Engineer: The site on this putative AsnC-family transcriptional regulator from Candidatus Nitrososphaera gargensis poses a mixed chemical problem: an exposed strand edge needs hydrogen-bond partners, while the surface beside it mingles hydrophobic side chains with arginines. We have a 94-residue minibinder to fit against it.

The target sequence is MVFVEREKISMTQALIFVNCDTNNQETIRDHVSQIKGVLEVHMTTGIYDLILKAETESEEKLREDVIRQIRKIGGIRSTTTMIVFKPDAAVPAAGDALVV

The starting binder is GVAALARAFEVEYTIEGEFDILRLRFGDTRVLIWQTQDDDNRERRYAGIALGVRIALRAEGVRLSEREFRELVRRIFRRALRLRRRARARARRQ

Backbone model:
């Protein structure tokens, strides 16, 4: 019997914190929700305007396919992306980040 | 105490392309924080570090009072600011 070694593909999970112009928040939320790789979008009150959870095949894809697309949207002031690495750990849900 | 916890965090700060990158390591947990260089908001930078520290503590099963947590974050933030200044000074020499 021959053992076939299966290679596991690790996805990159991230939280993305977005600040944007106040008169465009709902339009921007709707735009970012359609970006491939964005799993959750939450409008918030406080220091951040939107909190997103994203998952991509790699850090490079996160940068190119998600963050760059967000930054093209008119009214974006800043993005802060948080990537967490721990064996068998997942990035917390975006809702959990709201309590910080 | 809190000073020992702060020393247990490894903190690195680099500039890569258009991003400032802060790396936190505590135990087996690593947190990368990518920030755009045009975000000069000190309070947002502090909030990002506070969140990263809380995630790392939770992942490693460390519980602190809110007072201890705030003191820990303040120590790490001051260290991150120093590292940011050094990284930006190095980038200007290029």
């Amino acid at each position: 019997m021959v053992f076939v070694e299966r290679e596991k593909i690790s996805m990159t999970q991230a939280l993305i914190f977005v600040n944007c112009d106040t008169n465009n928040q709902e339009t921007i939320r709707d735009h970012v929700s359609q970006i491939k790789g964005v799993l959750e979008v939450h409008m918030t009150t406080g220091i951040y305007d939107l909190i997103l959870k994203a998952e991509t095949e790699s850090e490079e894809k996160l940068r190119e396919d998600v963050i760059r697309q967000i930054r093209k949207i008119g009214g974006i002031r800043s993005t802060t992306t948080m990537i967490v690495f721990k064996p068998d750990a997942a990035v917390p849900a975006a809702g959990d980040a709201l309590v910080v | 105490g809190v000073a020992a916890l702060a020393r247990a965090f490894e903190v690195e700060y680099t500039i890569e392309g258009e991003f400032d990158i802060l790396r936190l390591r505590f135990g087996d947990t690593r947190v990368l924080i990518w920030q755009t260089q045009d975000d000069d908001n000190r309070e947002r930078r502090y909030a990002g570090i506070a969140l990263g520290v809380r995630i790392a503590l939770r992942a490693e099963g460390v519980r602190l009072s809110e007072r201890e947590f705030r003191e820990l974050v303040r120590r790490i933030f001051r260290r991150a600011l120093r590292l940011r200044r050094r990284a930006r000074a190095r980038a200007r020499r290029q």

Analyst: The binder's third strand pairs with that edge, and its second helix lies across the target's sheet. All structures and binding effects here are computed, so however plausible, they remain unmeasured.

Engineer: What does W34L do, in the binder's third strand?

Analyst: Predicted affinity is higher, and this mutant becomes the template. Trp34 touched target Glu59, Leu62, Arg63, Ile67, Thr81 and Ile83. Leucine keeps only the Arg63 packing and the backbone hydrogen bond to Thr81. Perhaps the bulky ring fitted with strain, despite its reach.

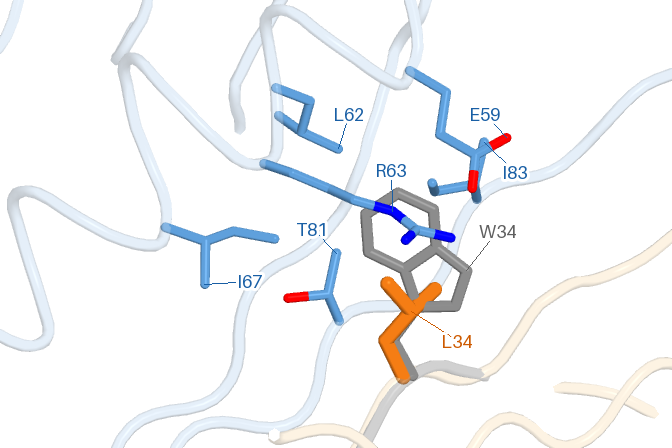
W34L near target Arg63, Ile67 and Thr81, with the old side chain gray, the new one orange and target residues blue. Dashes in these pictures mark polar contacts in a single prediction; some don't hold up in repeat predictions, and the text doesn't count them.

Engineer: And D28E, in a binder loop?

Analyst: The prediction hardly moves, so the template stays. Either acid only grazes target Phe85 and Lys86, and the longer one finds no firm partner.

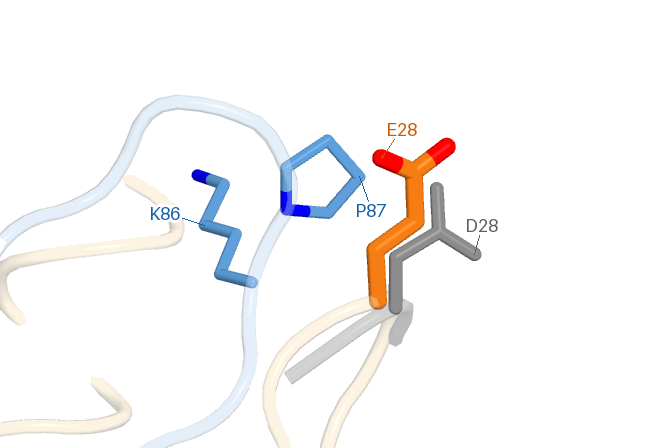
D28E beside target Lys86 and Pro87.

Engineer: What about F19E in the second strand, with V31Y in the third?

Analyst: Together they give a predicted loss. Position 19 trades packing on target Ile67 for a salt bridge to Arg71, while Tyr31 covers target Met82 and Val84 as valine did. Binder Thr36 also loses its backbone bond to target Thr79. Neither change can be blamed alone.

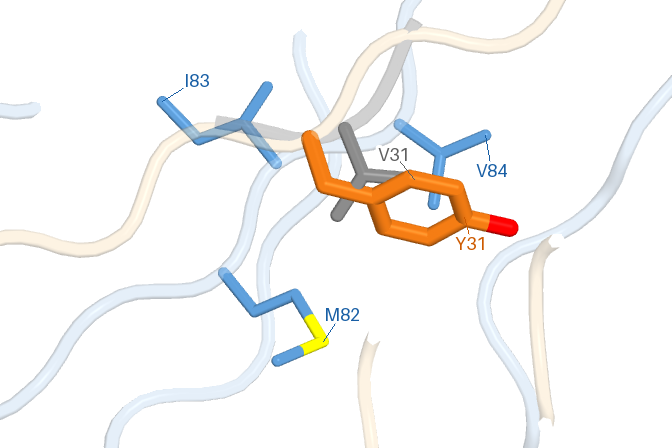
V31Y against target Met82, Ile83 and Val84.

Engineer: How does L34M compare?

Analyst: It is about level in the model, and leucine stays. Methionine retains the contacts and adds packing on target Thr81, so a flexible chain of similar size seems to serve equally well.

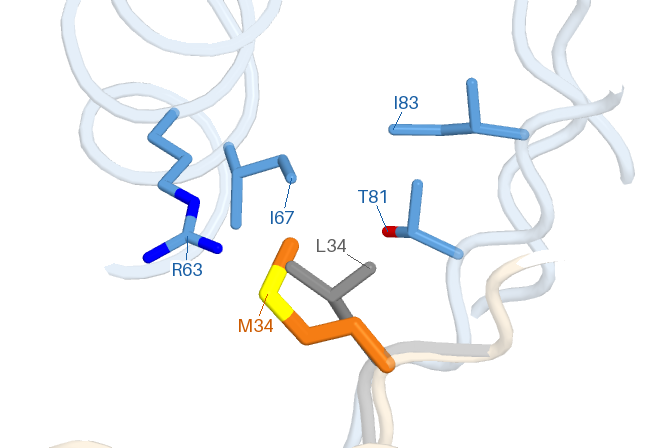
L34M near target Arg63 and Thr81.

Engineer: What happens with F19K?

Analyst: The modelled interface deteriorates. Phenylalanine rested on target Ile67, whereas lysine merely brushes Arg63, and binder Glu18 loses its salt bridge to target Arg71. A positive charge probably suits this arginine-rich helix poorly.

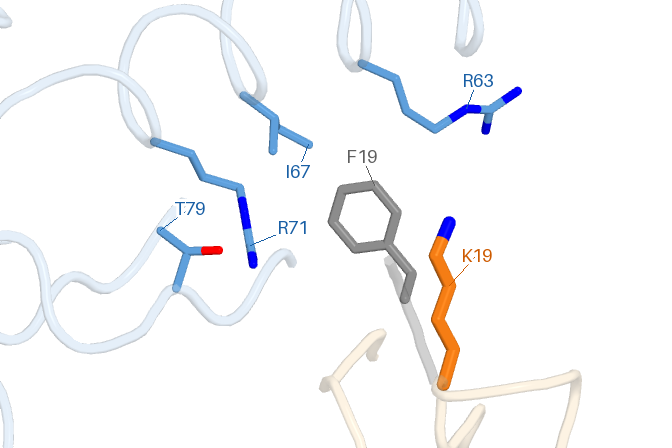
F19K facing target Arg63, Ile67 and Arg71.

Engineer: And L32F, on the pairing strand?

Analyst: Predicted affinity is essentially unchanged, so the template stands. Both residues bond to the backbone of target Ile83 and lean on Phe85; the ring brings no evident benefit.

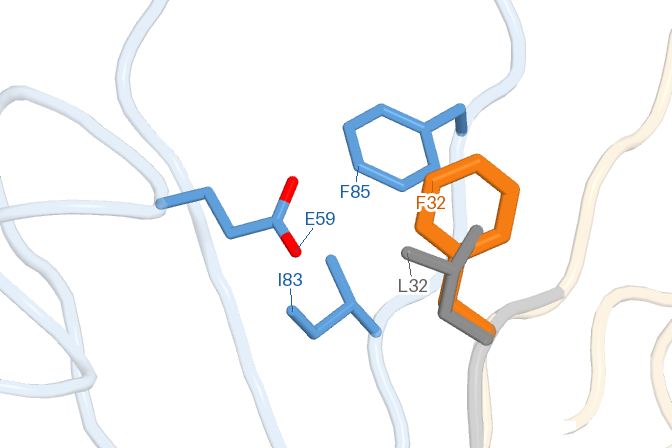
L32F beside target Ile83 and Phe85.

Engineer: What does L34V do?

Analyst: It brings a large predicted loss. The backbone bond to target Thr81 survives, but packing on Arg63 goes, along with binder Glu16's salt bridge to that arginine. Valine is probably too short to reach where leucine and methionine do.

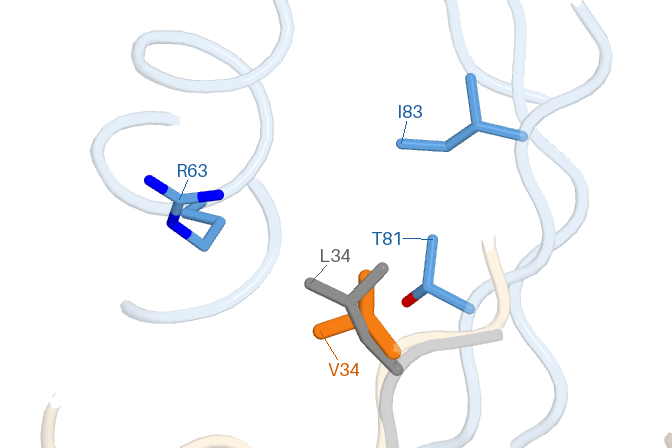
L34V near target Arg63, Thr81 and Ile83.

Engineer: Suppose we combine E18R, in a loop, with A59R, in the second helix?

Analyst: That mutant is less likely to bind, by the model. Glu18's salt bridge to target Arg71 becomes a meeting of like charges, and position 59 shifts from target Lys86 to Val84. Repulsion is a plausible cause, though the changes are not separated.

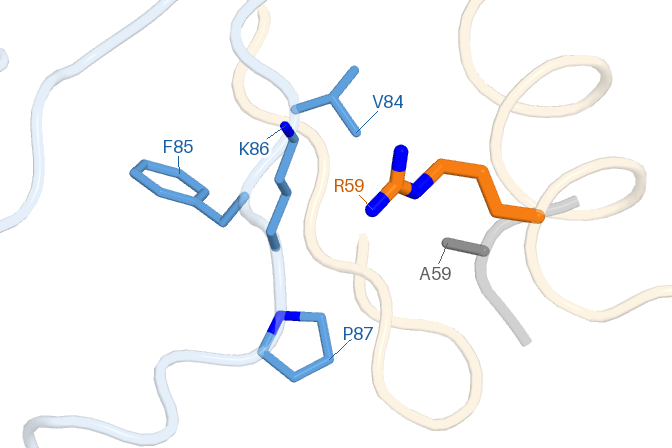
A59R near target Val84 and Lys86.

Engineer: How about D38H, in the loop after the pairing strand?

Analyst: There is no clear predicted difference, and it is not kept. Aspartate skims target Arg77 and histidine skims Arg71, neither engaging firmly.

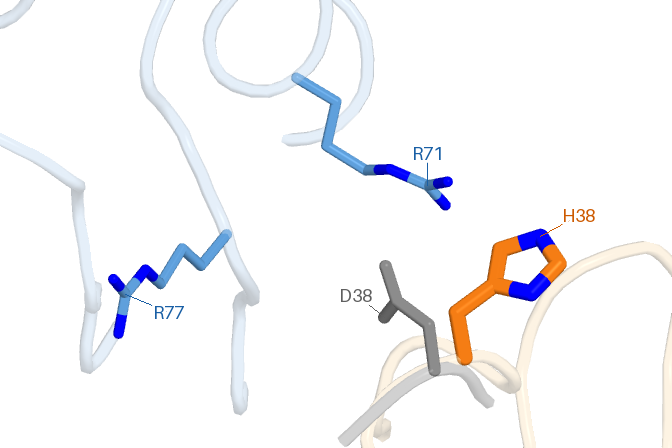
D38H near target Arg71 and Arg77.

Engineer: And V31P?

Analyst: The modelled interface deteriorates sharply. Valine lay against target Met82 and Val84, but with proline the model cannot place the binder reliably. Proline lacks an amide hydrogen and restricts the backbone, so it probably distorts the pairing strand.

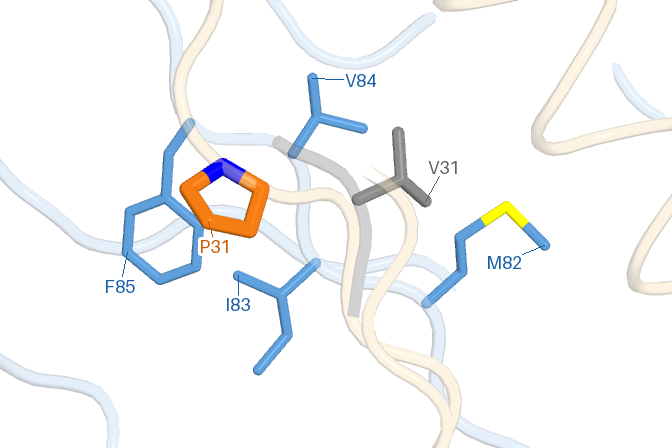
V31P laid onto the template's pose, beside target Met82 and Val84.

Engineer: What comes of D38Y?

Analyst: Predicted affinity holds steady, and aspartate stays. Where it barely met the target, tyrosine hydrogen-bonds to Arg71 and pairs backbones with Arg77. Those additions bring no apparent advantage.

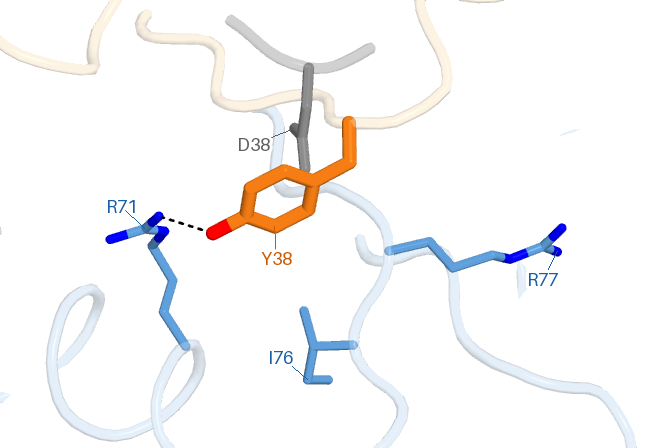
D38Y near target Arg71 and Arg77.

Engineer: What about L32E?

Analyst: It gives a predicted gain and becomes the template. Glutamate preserves leucine's backbone bond to target Ile83 and packing on Phe85, yet puts its charge near target Glu59. The contacts do not explain the gain.

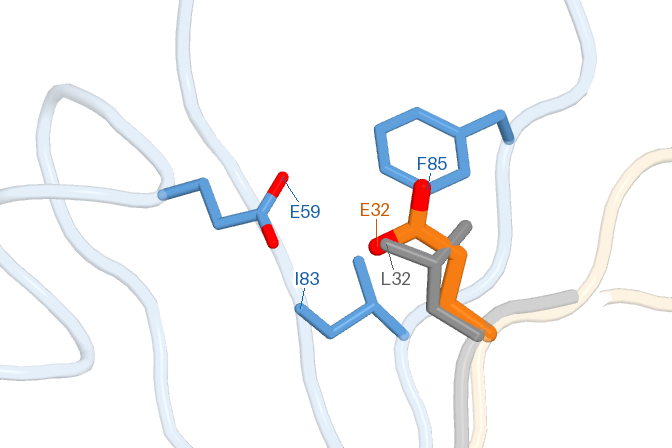
L32E among target Glu59, Ile83 and Phe85.

Engineer: And G48D, in the binder's second helix?

Analyst: The modelled interface improves, making this the new template. Glycine scarcely reached target Tyr48 and Met82; aspartate hydrogen-bonds to Tyr48 and Thr80 and packs on the latter. Binder Thr36 also gains bonds to target Arg71 and Thr79. A short carboxylate appears well placed between the two hydroxyls.

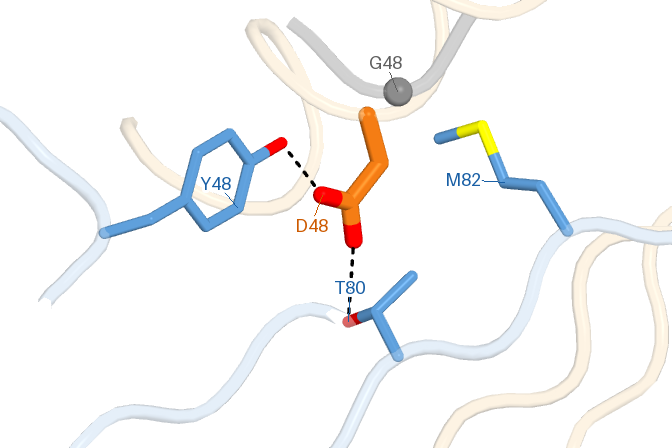
G48D near target Tyr48, Thr80 and Met82.

Engineer: What does D48Y do at the same spot?

Analyst: Predicted affinity is lower, so Asp48 stays. Tyrosine still touches target Thr80 but gives up the hydrogen bonds to it and to target Tyr48. That suggests polar pairing matters more here than filling space.

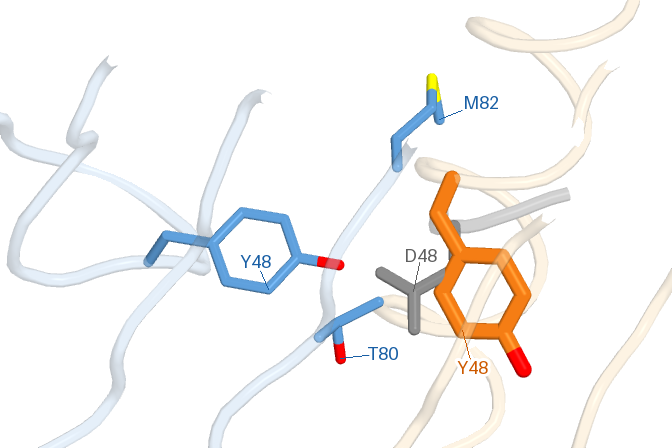
D48Y near target Tyr48 and Thr80.

Engineer: How does D38T fare?

Analyst: The model calls it about even, leaving the template alone. Asp38 by now pairs backbones with target Arg77 and packs on it. Threonine keeps the pairing and adds a bond to that backbone, while binder Asp39 loses its salt bridge to Arg77, perhaps an even trade.

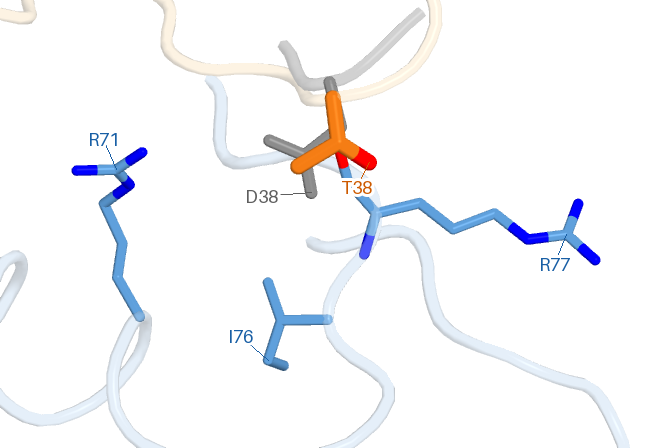
D38T beside target Ile76 and Arg77.

Engineer: And F19W?

Analyst: The result is a predicted loss. Tryptophan lies on target Arg63 and Ile67, as phenylalanine does in this template, but binder Asp39 and Arg44 lose their links to target Arg77 and Ser78. The larger ring may nudge the binder out of position.

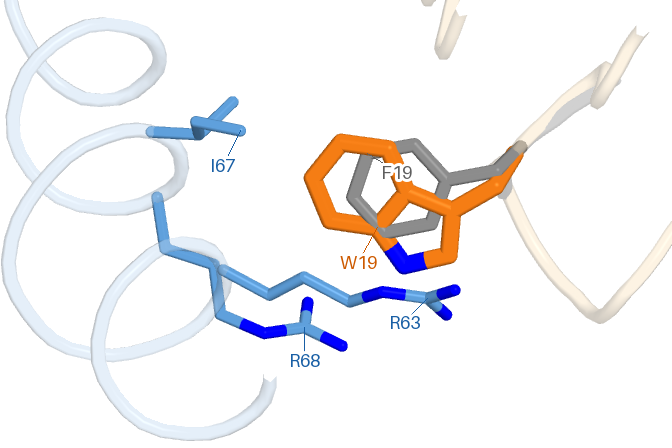
F19W against target Arg63, Ile67 and Arg68.

Engineer: What about F19D?

Analyst: By the model, it is less likely to bind, and phenylalanine stays. Aspartate gains a salt bridge to target Arg71 but abandons Arg63 and Ile67. The charge pair apparently cannot replace a well-fitted ring.

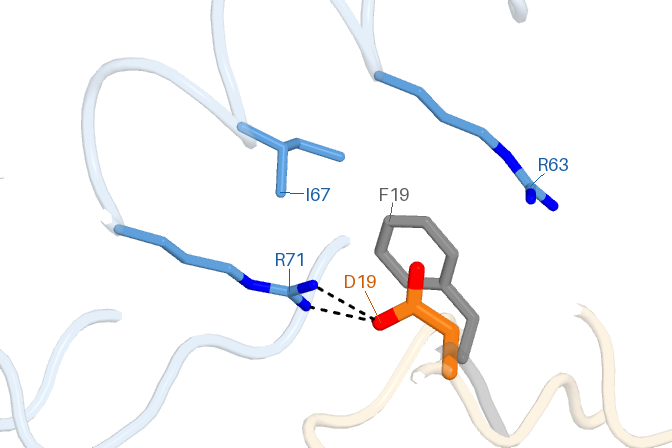
F19D near target Arg63, Ile67 and Arg71.

Engineer: And E32I together with R45F, in the second helix?

Analyst: Predicted affinity rises, and both are kept. Isoleucine holds the contacts with target Ile83 and Phe85 without placing a negative charge beside Glu59. Position 45 has no lasting target contact before or after. Binder Phe19 gains packing on target Arg68, while Glu18 loses its bridge to Arg71. Charge relief may help, but so might an indirect effect of Phe45.

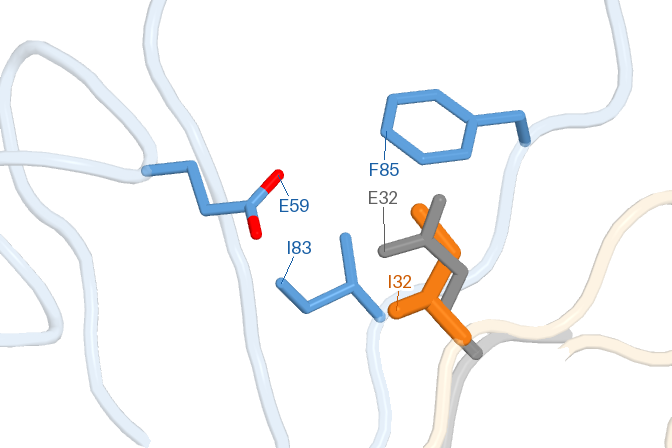
E32I among target Glu59, Ile83 and Phe85.

Engineer: Which design comes out best overall?

Analyst: That double mutant, which differs from the start by L32I, W34L, R45F and G48D. Its interface is confidently modelled, and its predicted affinity is far higher than the starting binder's.

Its sequence is GVAALARAFEVEYTIEGEFDILRLRFGDTRVIILQTQDDDNRERFYADIALGVRIALRAEGVRLSEREFRELVRRIFRRALRLRRRARARARRQ

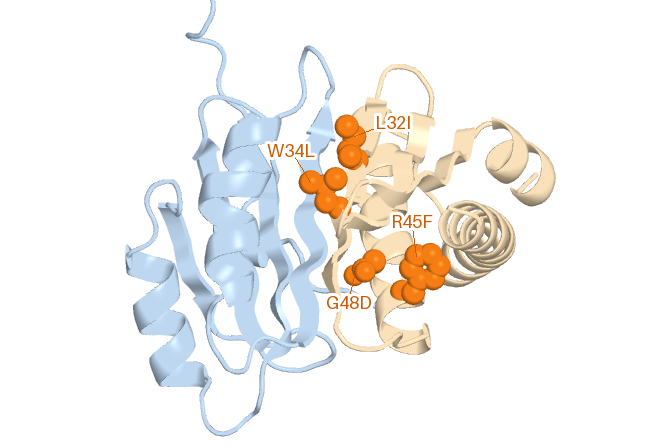
The final complex, with the target pale blue, the binder pale orange and side chains differing from the start as orange spheres.

Engineer: So what does this target want from a binder?

Analyst: The predictions favor an unbroken strand, with binder positions 30, 32, 34, 36 and 38 pairing backbones with target Phe85, Ile83, Thr81, Thr79 and Arg77. Position 34 does best with a medium, reaching side chain, leucine or methionine, against target Arg63. Phenylalanine at 19 covers target Ile67, and aspartate at 48 links target Tyr48 and Thr80.

In the best model, binder Leu51 and Ile55 cover the hydrophobic sheet at target Phe17, Met82 and Val84, while Glu16, Glu18 and Glu60 meet target Arg63, Arg68 and Lys86. Positions 28 and 38 tolerate the side chains tried, and 32 accepts varied chemistry.

The predictions argue against proline at 31, valine or tryptophan at 34, a charge or larger ring at 19, and tyrosine in place of Asp48. Extra contacts alone do not reliably raise predicted affinity.